Nanobody substitutions against yeast RAM2

The target is protein farnesyltransferase/geranylgeranyltransferase type-1 subunit alpha (RAM2) from Saccharomyces cerevisiae.

Target sequence: MEEYDYSDVKPLPIETDLQDELCRIMYTEDYKRLMGLARALISLNELSPRALQLTAEIIDVAPAFYTIWNYRFNIVRHMMSESEDTVLYLNKELDWLDEVTLNNPKNYQIWSYRQSLLKLHPSPSFKRELPILKLMIDDDSKNYHVWSYRKWCCLFFSDFQHELAYASDLIETDIYNNSAWTHRMFYWVNAKDVISKVELADELQFIMDKIQLVPQNISPWTYLRGFQELFHDRLQWDSKVVDFATTFIGDVLSLPIGSPEDLPEIESSYALEFLAYHWGADPCTRDNAVKAYSLLAIKYDPIRKNLWHHKINNLN

Starting nanobody, numbered sequentially: QVQLVESGGGMVQPGGSLRLSCAASGFIFSIYAMSWVRRAPGKGPEWVSTISGWGGSTSYADSVKGRFTISRDNAKNTLYLQMNSLKPEDTALYYCARDLTTYYDSSGSEFDYWGQGTQVTVSS

Here is the predicted structure of the unmutated complex.
Amino acid sequence: MEEYDYSDVKPLPIETDLQDELCRIMYTEDYKRLMGLARALISLNELSPRALQLTAEIIDVAPAFYTIWNYRFNIVRHMMSESEDTVLYLNKELDWLDEVTLNNPKNYQIWSYRQSLLKLHPSPSFKRELPILKLMIDDDSKNYHVWSYRKWCCLFFSDFQHELAYASDLIETDIYNNSAWTHRMFYWVNAKDVISKVELADELQFIMDKIQLVPQNISPWTYLRGFQELFHDRLQWDSKVVDFATTFIGDVLSLPIGSPEDLPEIESSYALEFLAYHWGADPCTRDNAVKAYSLLAIKYDPIRKNLWHHKINNLN
Amino acid sequence: QVQLVESGGGMVQPGGSLRLSCAASGFIFSIYAMSWVRRAPGKGPEWVSTISGWGGSTSYADSVKGRFTISRDNAKNTLYLQMNSLKPEDTALYYCARDLTTYYDSSGSEFDYWGQGTQVTVSS
Repeated sequence: MEEYDYSDVKPLPIETDLQDELCRIMYTEDYKRLMGLARALISLNELSPRALQLTAEIIDVAPAFYTIWNYRFNIVRHMMSESEDTVLYLNKELDWLDEVTLNNPKNYQIWSYRQSLLKLHPSPSFKRELPILKLMIDDDSKNYHVWSYRKWCCLFFSDFQHELAYASDLIETDIYNNSAWTHRMFYWVNAKDVISKVELADELQFIMDKIQLVPQNISPWTYLRGFQELFHDRLQWDSKVVDFATTFIGDVLSLPIGSPEDLPEIESSYALEFLAYHWGADPCTRDNAVKAYSLLAIKYDPIRKNLWHHKINNLN
Repeated sequence: QVQLVESGGGMVQPGGSLRLSCAASGFIFSIYAMSWVRRAPGKGPEWVSTISGWGGSTSYADSVKGRFTISRDNAKNTLYLQMNSLKPEDTALYYCARDLTTYYDSSGSEFDYWGQGTQVTVSS
């Protein structure tokens, strides 16, 4: 890291939050000095190479400090306007940000800052974003902030070309990855104005194949329910999905509701929940929904029994 | 700052061997695909070879298949090109490039940073 001379700068203390800082057992003297210098340079609106370096040091120790990210953006915007090569300057900032991202994978402000850099960039590239996105998802395939940023990139670049295959690959790697399932839905909602009947049939088959592999996996059941809700003219699915879901509960709906020990095991409680939701939408099948929710409350998902009783009450 | 510095070039007789190195700094080397590109006298750039970010996949131009081997050492941030059975046609300035190509993209190579190049001369 470059060393700069700040001897002309008088550090400013935190006036309103000093009590809160003392309640945190210890701040180092280096931390207090960095923050004091930052407050001073912000108040002076100094947009300089030393100010840029100072923001990097502060981000290294306090990456959640929103004010520092905003100050850094102002410095970068100013300095790039004076640069002979704006593209090179911003690509250098993005490369620096990759390093910060690696060290702070859960920090949402990094991704907000990255969006701001791409909006400022005269020649932004989705391909340039893919290496860091792959690294972060490979490290934690359920990182909400990284997935949110990838979705933003798809919209910003108007480019969904690879997203269905990408979600499919991640589901093949880990069928329980709800973030990959959610991204697959994001594709269908945003990539196309019109979805063909062939595409819908293929998607239903994909969902059913994944449920068949692991019937007690909530992700594809939640996805199936969401997909039906979004594409409500899918009445051609109704008997097929009901017949399919029924195979995972056996004949439990034909049995009297008794004590839990009198009821058989089933392959999927989520199949029963899906059927209850489906039948609850039609007064003609309301009794089936009430029975399915009752069975969930009694045996197949008693941990959530208050939810199931609430669902039954709402059917009336 | 991203830097790519090639080395290992020189003069060699036909049939000889050279090993090029490219020292990388200023970015997370291991996540980027890397390529060798060459420029012969009086010709435009010619793609030579690419290696994936984690080193699992390699590809080669037809003109160098079986003679050249691309490799990387992610612990040392270094890209290599082992060149065997060299021919006069291999005489060129060889560049190390950071490659944005992904396995999802069939549109060809896209490079955002280049080194300065190292000269390879194959002559008797």

All structures and outcomes here are computed predictions rather than measurements, and real binding may differ.

Trial 1. In the binder's CDR2 loop, glycine 53 goes to tryptophan and tryptophan 54 to serine. The starting design has no reliable placement on the target, so neither old residue has assignable contacts. With this pair on the binder, predicted binding is about flat against the start. Trp53 rests against target Lys134, while Ser54 finds no lasting partner. An aromatic ring can lie along a lysine's hydrocarbon stem, but that apparently adds too little here. The starting design stays.

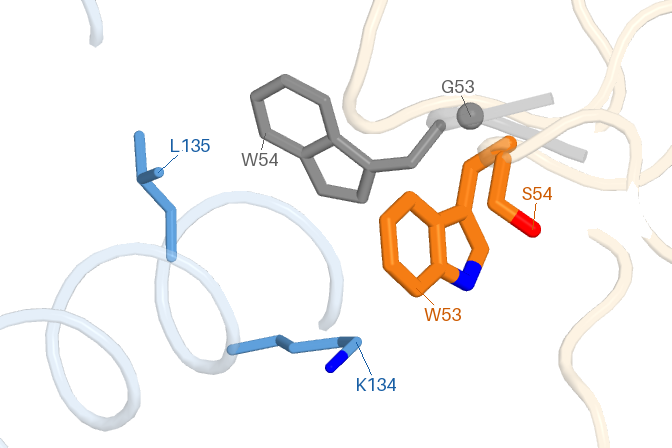
Glycine 53 to tryptophan and tryptophan 54 to serine, with old side chains gray, new ones orange, and target Lys134 and Leu135 blue. Here and below, any dashes link polar atoms that lie close in one sampled model; the text counts only contacts that most of the models share.

Trial 2. Binder isoleucine 31, in CDR1, goes to leucine and tryptophan 54 to serine, again with no dependable earlier contacts. Predicted affinity following these substitutions turns out lower than at the start. The variant's placement is also uncertain, so contacts cannot explain the drop. Neither substitution is kept.

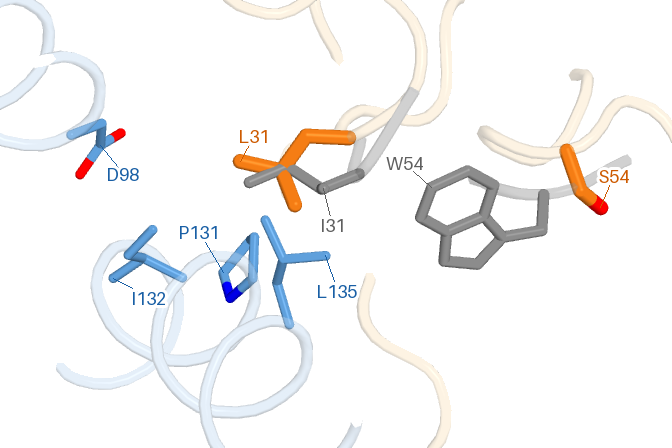
Isoleucine 31 to leucine and tryptophan 54 to serine, with target Asp98, Pro131, Ile132 and Leu135.

Trial 3. Binder tryptophan 54, still without assignable contacts, goes to glutamate. Against the target, this is a predicted improvement on the starting design. The nanobody now takes a defined position, although Glu54 itself makes no consistent contact. Replacing a large aromatic group with a charged one may suit a position that faces water. Glu54 is carried forward.

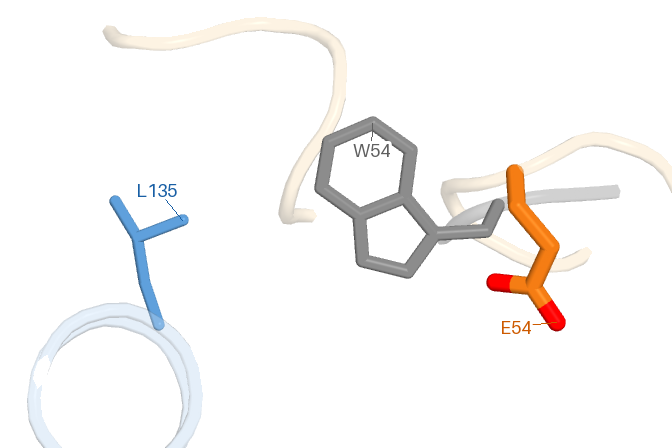
Tryptophan 54 to glutamate, with target Leu135.

Trial 4. Binder serine 30, in CDR1, goes to tyrosine and glutamate 54 to serine; neither old residue touches the target consistently. With these substitutions, the modelled association seems to hold. Tyr30 lies against target Leu135 and Ser54 stays free, while binder Tyr113 loses its contact with target Leu88. The gain and the loss may offset each other. The trial 3 design remains the best so far.

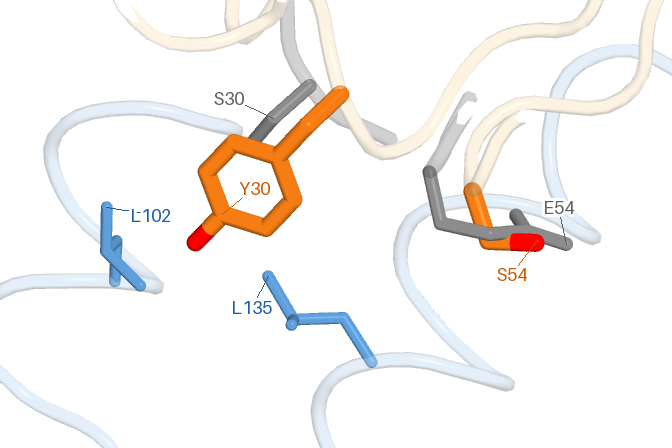
Serine 30 to tyrosine and glutamate 54 to serine, with target Leu102 and Leu135.

Trial 5. Binder glutamate 54, which has no regular partner, goes to tyrosine. If this substitution is made, binding is predicted to be poorer than for the best design so far. The nanobody can no longer be placed reliably. Together with the original tryptophan, this suggests that a large aromatic ring is unfavorable at 54, though no contact shows why. Glu54 stays.

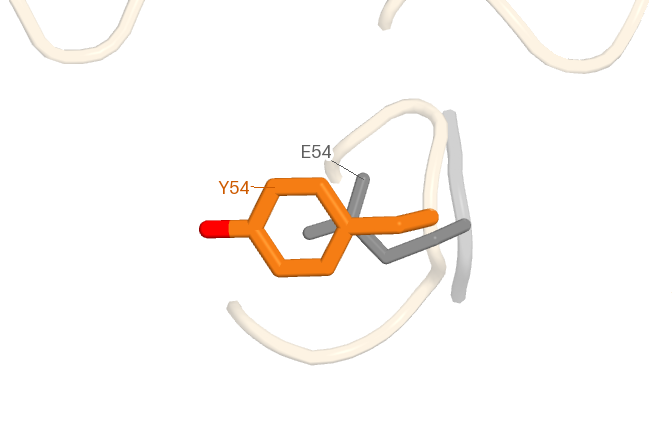
Glutamate 54 to tyrosine, with no target residue near enough to draw.

Trial 6. Binder glycine 53 goes to phenylalanine and glutamate 54 to serine, replacing CDR2 residues that lack stable target contacts. This variant's computed binding underperforms the best design so far. Its position on the target is unresolved. Losing glycine's flexibility or glutamate's charge could be responsible, but the effects cannot be separated. Both substitutions are dropped.

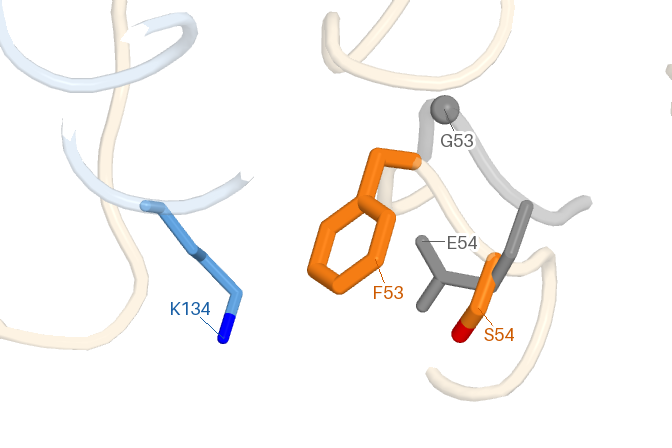
Glycine 53 to phenylalanine and glutamate 54 to serine, with target Lys134.

Trial 7. Binder glutamate 54 goes to serine and serine 109, in CDR3, to proline. Neither old residue holds a target contact. With this pair on the binder, predicted binding is probably down against the best design so far. No dependable bound arrangement emerges. Proline might restrict the CDR3 backbone unfavorably, but the change at 54 may also contribute. The trial 3 design stands.

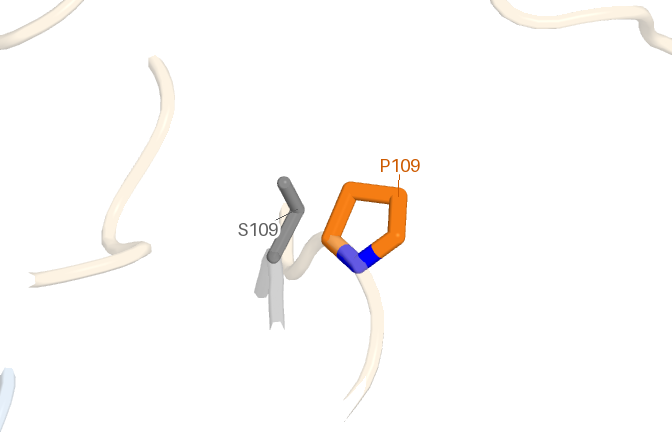
Serine 109 to proline, with no target residue within drawing range.

Trial 8. Binder isoleucine 28 goes to phenylalanine and glutamate 54 to serine. Ile28, in CDR1, sits against target Asp98, Glu99 and Leu102 on a helix; Glu54 has no fixed partner. Predicted affinity following these substitutions turns out far lower, and the binder loses its defined placement. Ser54 is tolerated alongside Tyr30 in trial 4, so suspicion falls on a phenyl ring too bulky for this helical surface, although Phe28 is not tested alone. Neither is retained.

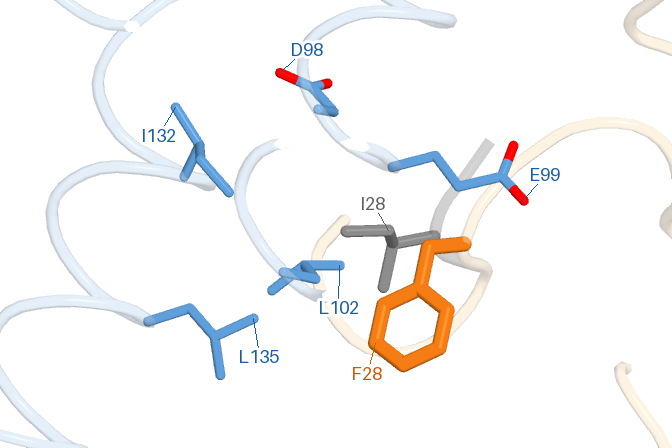
Isoleucine 28 to phenylalanine, with target Asp98, Glu99, Leu102, Ile132 and Leu135.

Trial 9. Binder tyrosine 32 goes to tryptophan in CDR1, with threonine 102 to phenylalanine and serine 109 to threonine in CDR3. Tyr32 hydrogen-bonds to target Asp98 and touches Pro131, Thr102 touches target Leu130, and Ser109 has no stable partner. Against the target, this is a large predicted improvement on the best design so far. Trp32 lies against target Arg128 and Pro131, while Phe102 and Thr109 make no persistent contact. Binder Tyr103 gains contact with target Pro131. Binder Tyr104 gives up target Tyr166 and a hydrogen bond to Asp169, and now meets target Lys127 and Leu130. Binder Asp105 loses its salt bridge to that lysine. The broad indole may suit the arginine and proline surface, and CDR3 may seat its tyrosines better, but no single substitution can be credited. All three are carried forward.

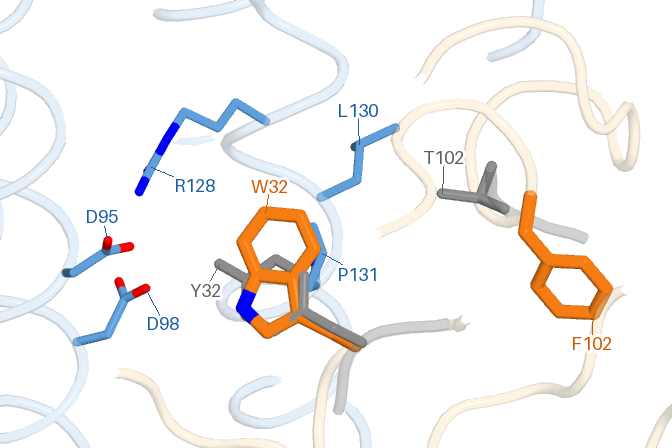
Tyrosine 32 to tryptophan and threonine 102 to phenylalanine, with target Asp95, Asp98, Arg128, Leu130 and Pro131.

Trial 10. Binder glycine 56 goes to serine in CDR2 and serine 107 to leucine in CDR3; neither old residue engages the target steadily. With these substitutions, the modelled association seems to deteriorate. The new side chains also lack partners. Elsewhere, binder Gln1 touches and hydrogen-bonds to target Lys92, and binder Tyr104 gains a backbone hydrogen bond with target His162. These gains do not explain the decline, which might reflect altered loop shape or an exposed leucine. The trial 9 design stays.

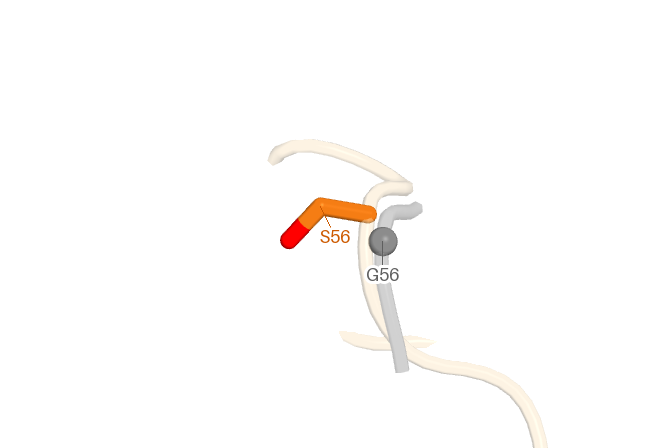
Glycine 56 to serine, with no target residue close enough to show.

Trial 11. Binder arginine 98, at the base of CDR3, goes to asparagine. The arginine forms a salt bridge with target Asp95 while lying near the like-charged target Arg128. If this substitution is made, binding is expected to be far poorer. The binder has no trustworthy placement. Short, neutral asparagine cannot keep the salt bridge, and that loss probably outweighs any relief of repulsion. Arg98 stays.

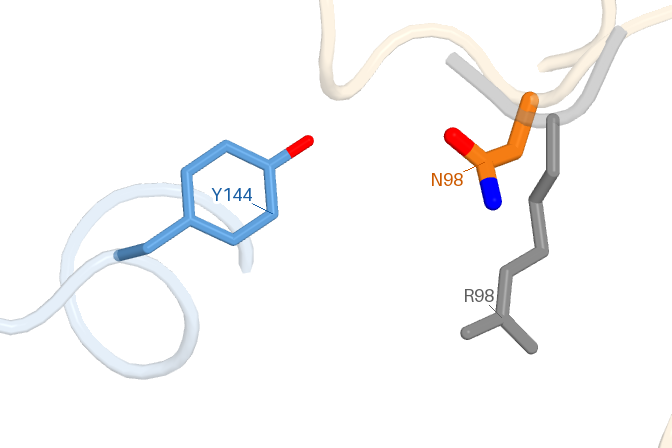
Arginine 98 to asparagine, with the earlier binder overlaid on the new pose and target Tyr144 drawn.

Trial 12. In the binder's CDR1, isoleucine 28 goes to leucine and serine 35 to alanine. Ile28 contacts target Asp98, Glu99 and Leu102, whereas Ser35 has no regular target partner. This variant's predicted binding outperforms the best design so far. Leu28 keeps the same neighbors and Ala35 gains none. Binder Phe27 now meets target Asp95, binder Tyr104 makes a backbone hydrogen bond with target His162, and binder Asp112 forms a salt bridge with target Arg128. Either substitution may subtly adjust how the loops sit. Both are carried forward.

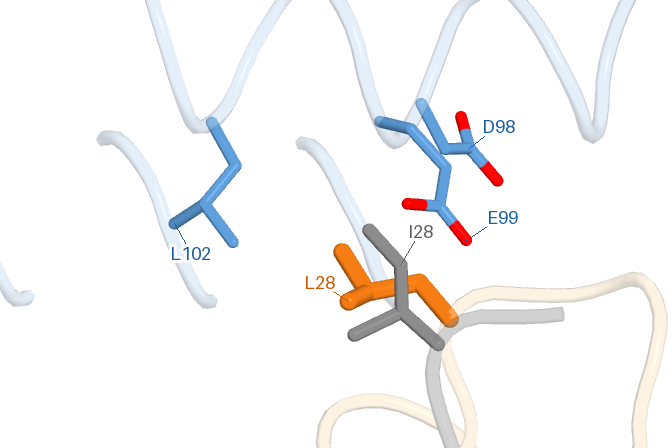
Isoleucine 28 to leucine, with target Asp98, Glu99 and Leu102.

Trial 13. Binder isoleucine 31 goes to valine, tryptophan 32 to valine and tyrosine 113, in CDR3, to histidine. Ile31 touches target Asp98, Pro131, Ile132 and Leu135; Trp32 covers target Arg128 and Pro131; Tyr113 leans on and hydrogen-bonds to target Asp95. With this set on the binder, predicted binding is sharply down against the best design so far. No well-defined complex remains. All three side chains shrink, plausibly leaving gaps at the interface, though their separate costs are unknown. None is kept.

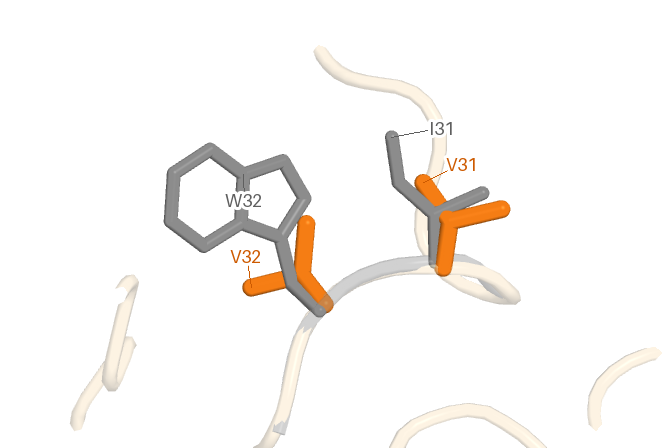
Isoleucine 31 to valine and tryptophan 32 to valine, with the earlier binder overlaid on the new pose and no target residue near enough to draw.

Trial 14. Binder arginine 98, still paired with target Asp95 and close to target Arg128, goes to histidine. Computed affinity following this substitution turns out far lower. The binder's position becomes uncertain. Histidine is shorter and mostly uncharged at neutral pH, so this result, like the asparagine one, suggests that reaching Asp95 takes a long, positive side chain. Arg98 is retained.

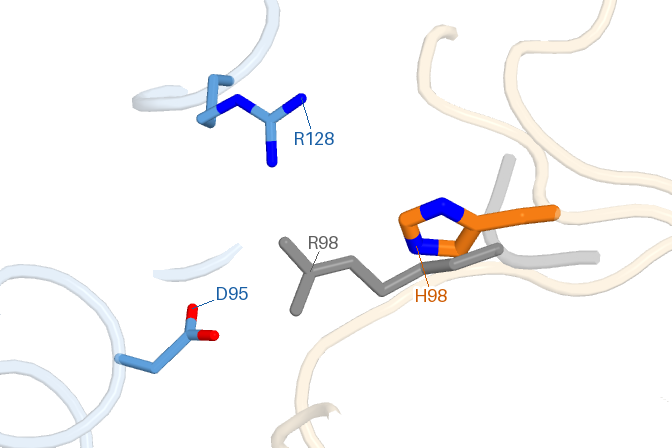
Arginine 98 to histidine, with target Asp95 and Arg128.

The best design overall comes from trial 12 and is predicted to bind far better than the start, with a confidently modelled interface. It carries Leu28, Trp32, Ala35, Glu54, Phe102 and Thr109.

Final sequence: QVQLVESGGGMVQPGGSLRLSCAASGFLFSIWAMAWVRRAPGKGPEWVSTISGEGGSTSYADSVKGRFTISRDNAKNTLYLQMNSLKPEDTALYYCARDLTFYYDSSGTEFDYWGQGTQVTVSS

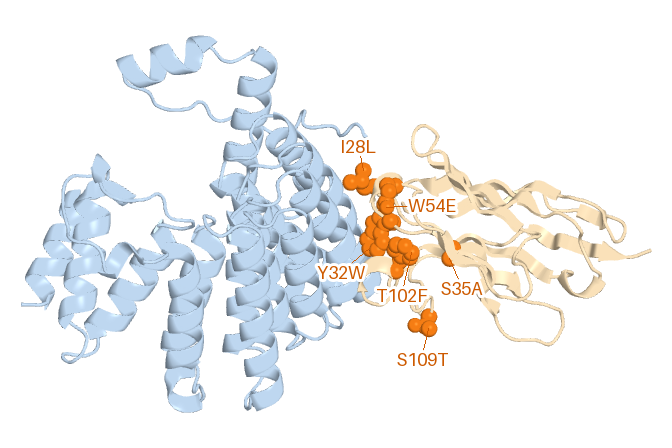
The whole final complex, with the target pale blue, the binder pale orange and side chains that differ from the start as orange spheres.

On this largely helical site, the predictions favor an interface carried by CDR1 and CDR3. In CDR1, they favor aliphatic side chains at 28, against target Asp98, Glu99 and Leu102, and at 31, against target Pro131, Ile132 and Leu135. A large aromatic at 32 covers target Arg128 and Pro131. In CDR3, the clearest preference is for arginine at 98, paired with target Asp95, which binder Phe27 and Tyr113 also contact.

Other modelled contacts are not tested by substitution. Binder Tyr103 and Tyr104 cover the area around target Leu130, with Tyr104 hydrogen-bonding to target Asp159 and His162. The binder's acidic Glu110 and Asp112 pair with target Lys127 and Arg128, respectively.

The predictions disfavor shorter, neutral residues at binder position 98, and large aromatics at 54, where glutamate does better despite having no lasting contact. On the evidence of combined substitutions only, they also disfavor an aromatic at 28 and shrinking 31, 32 and 113 together.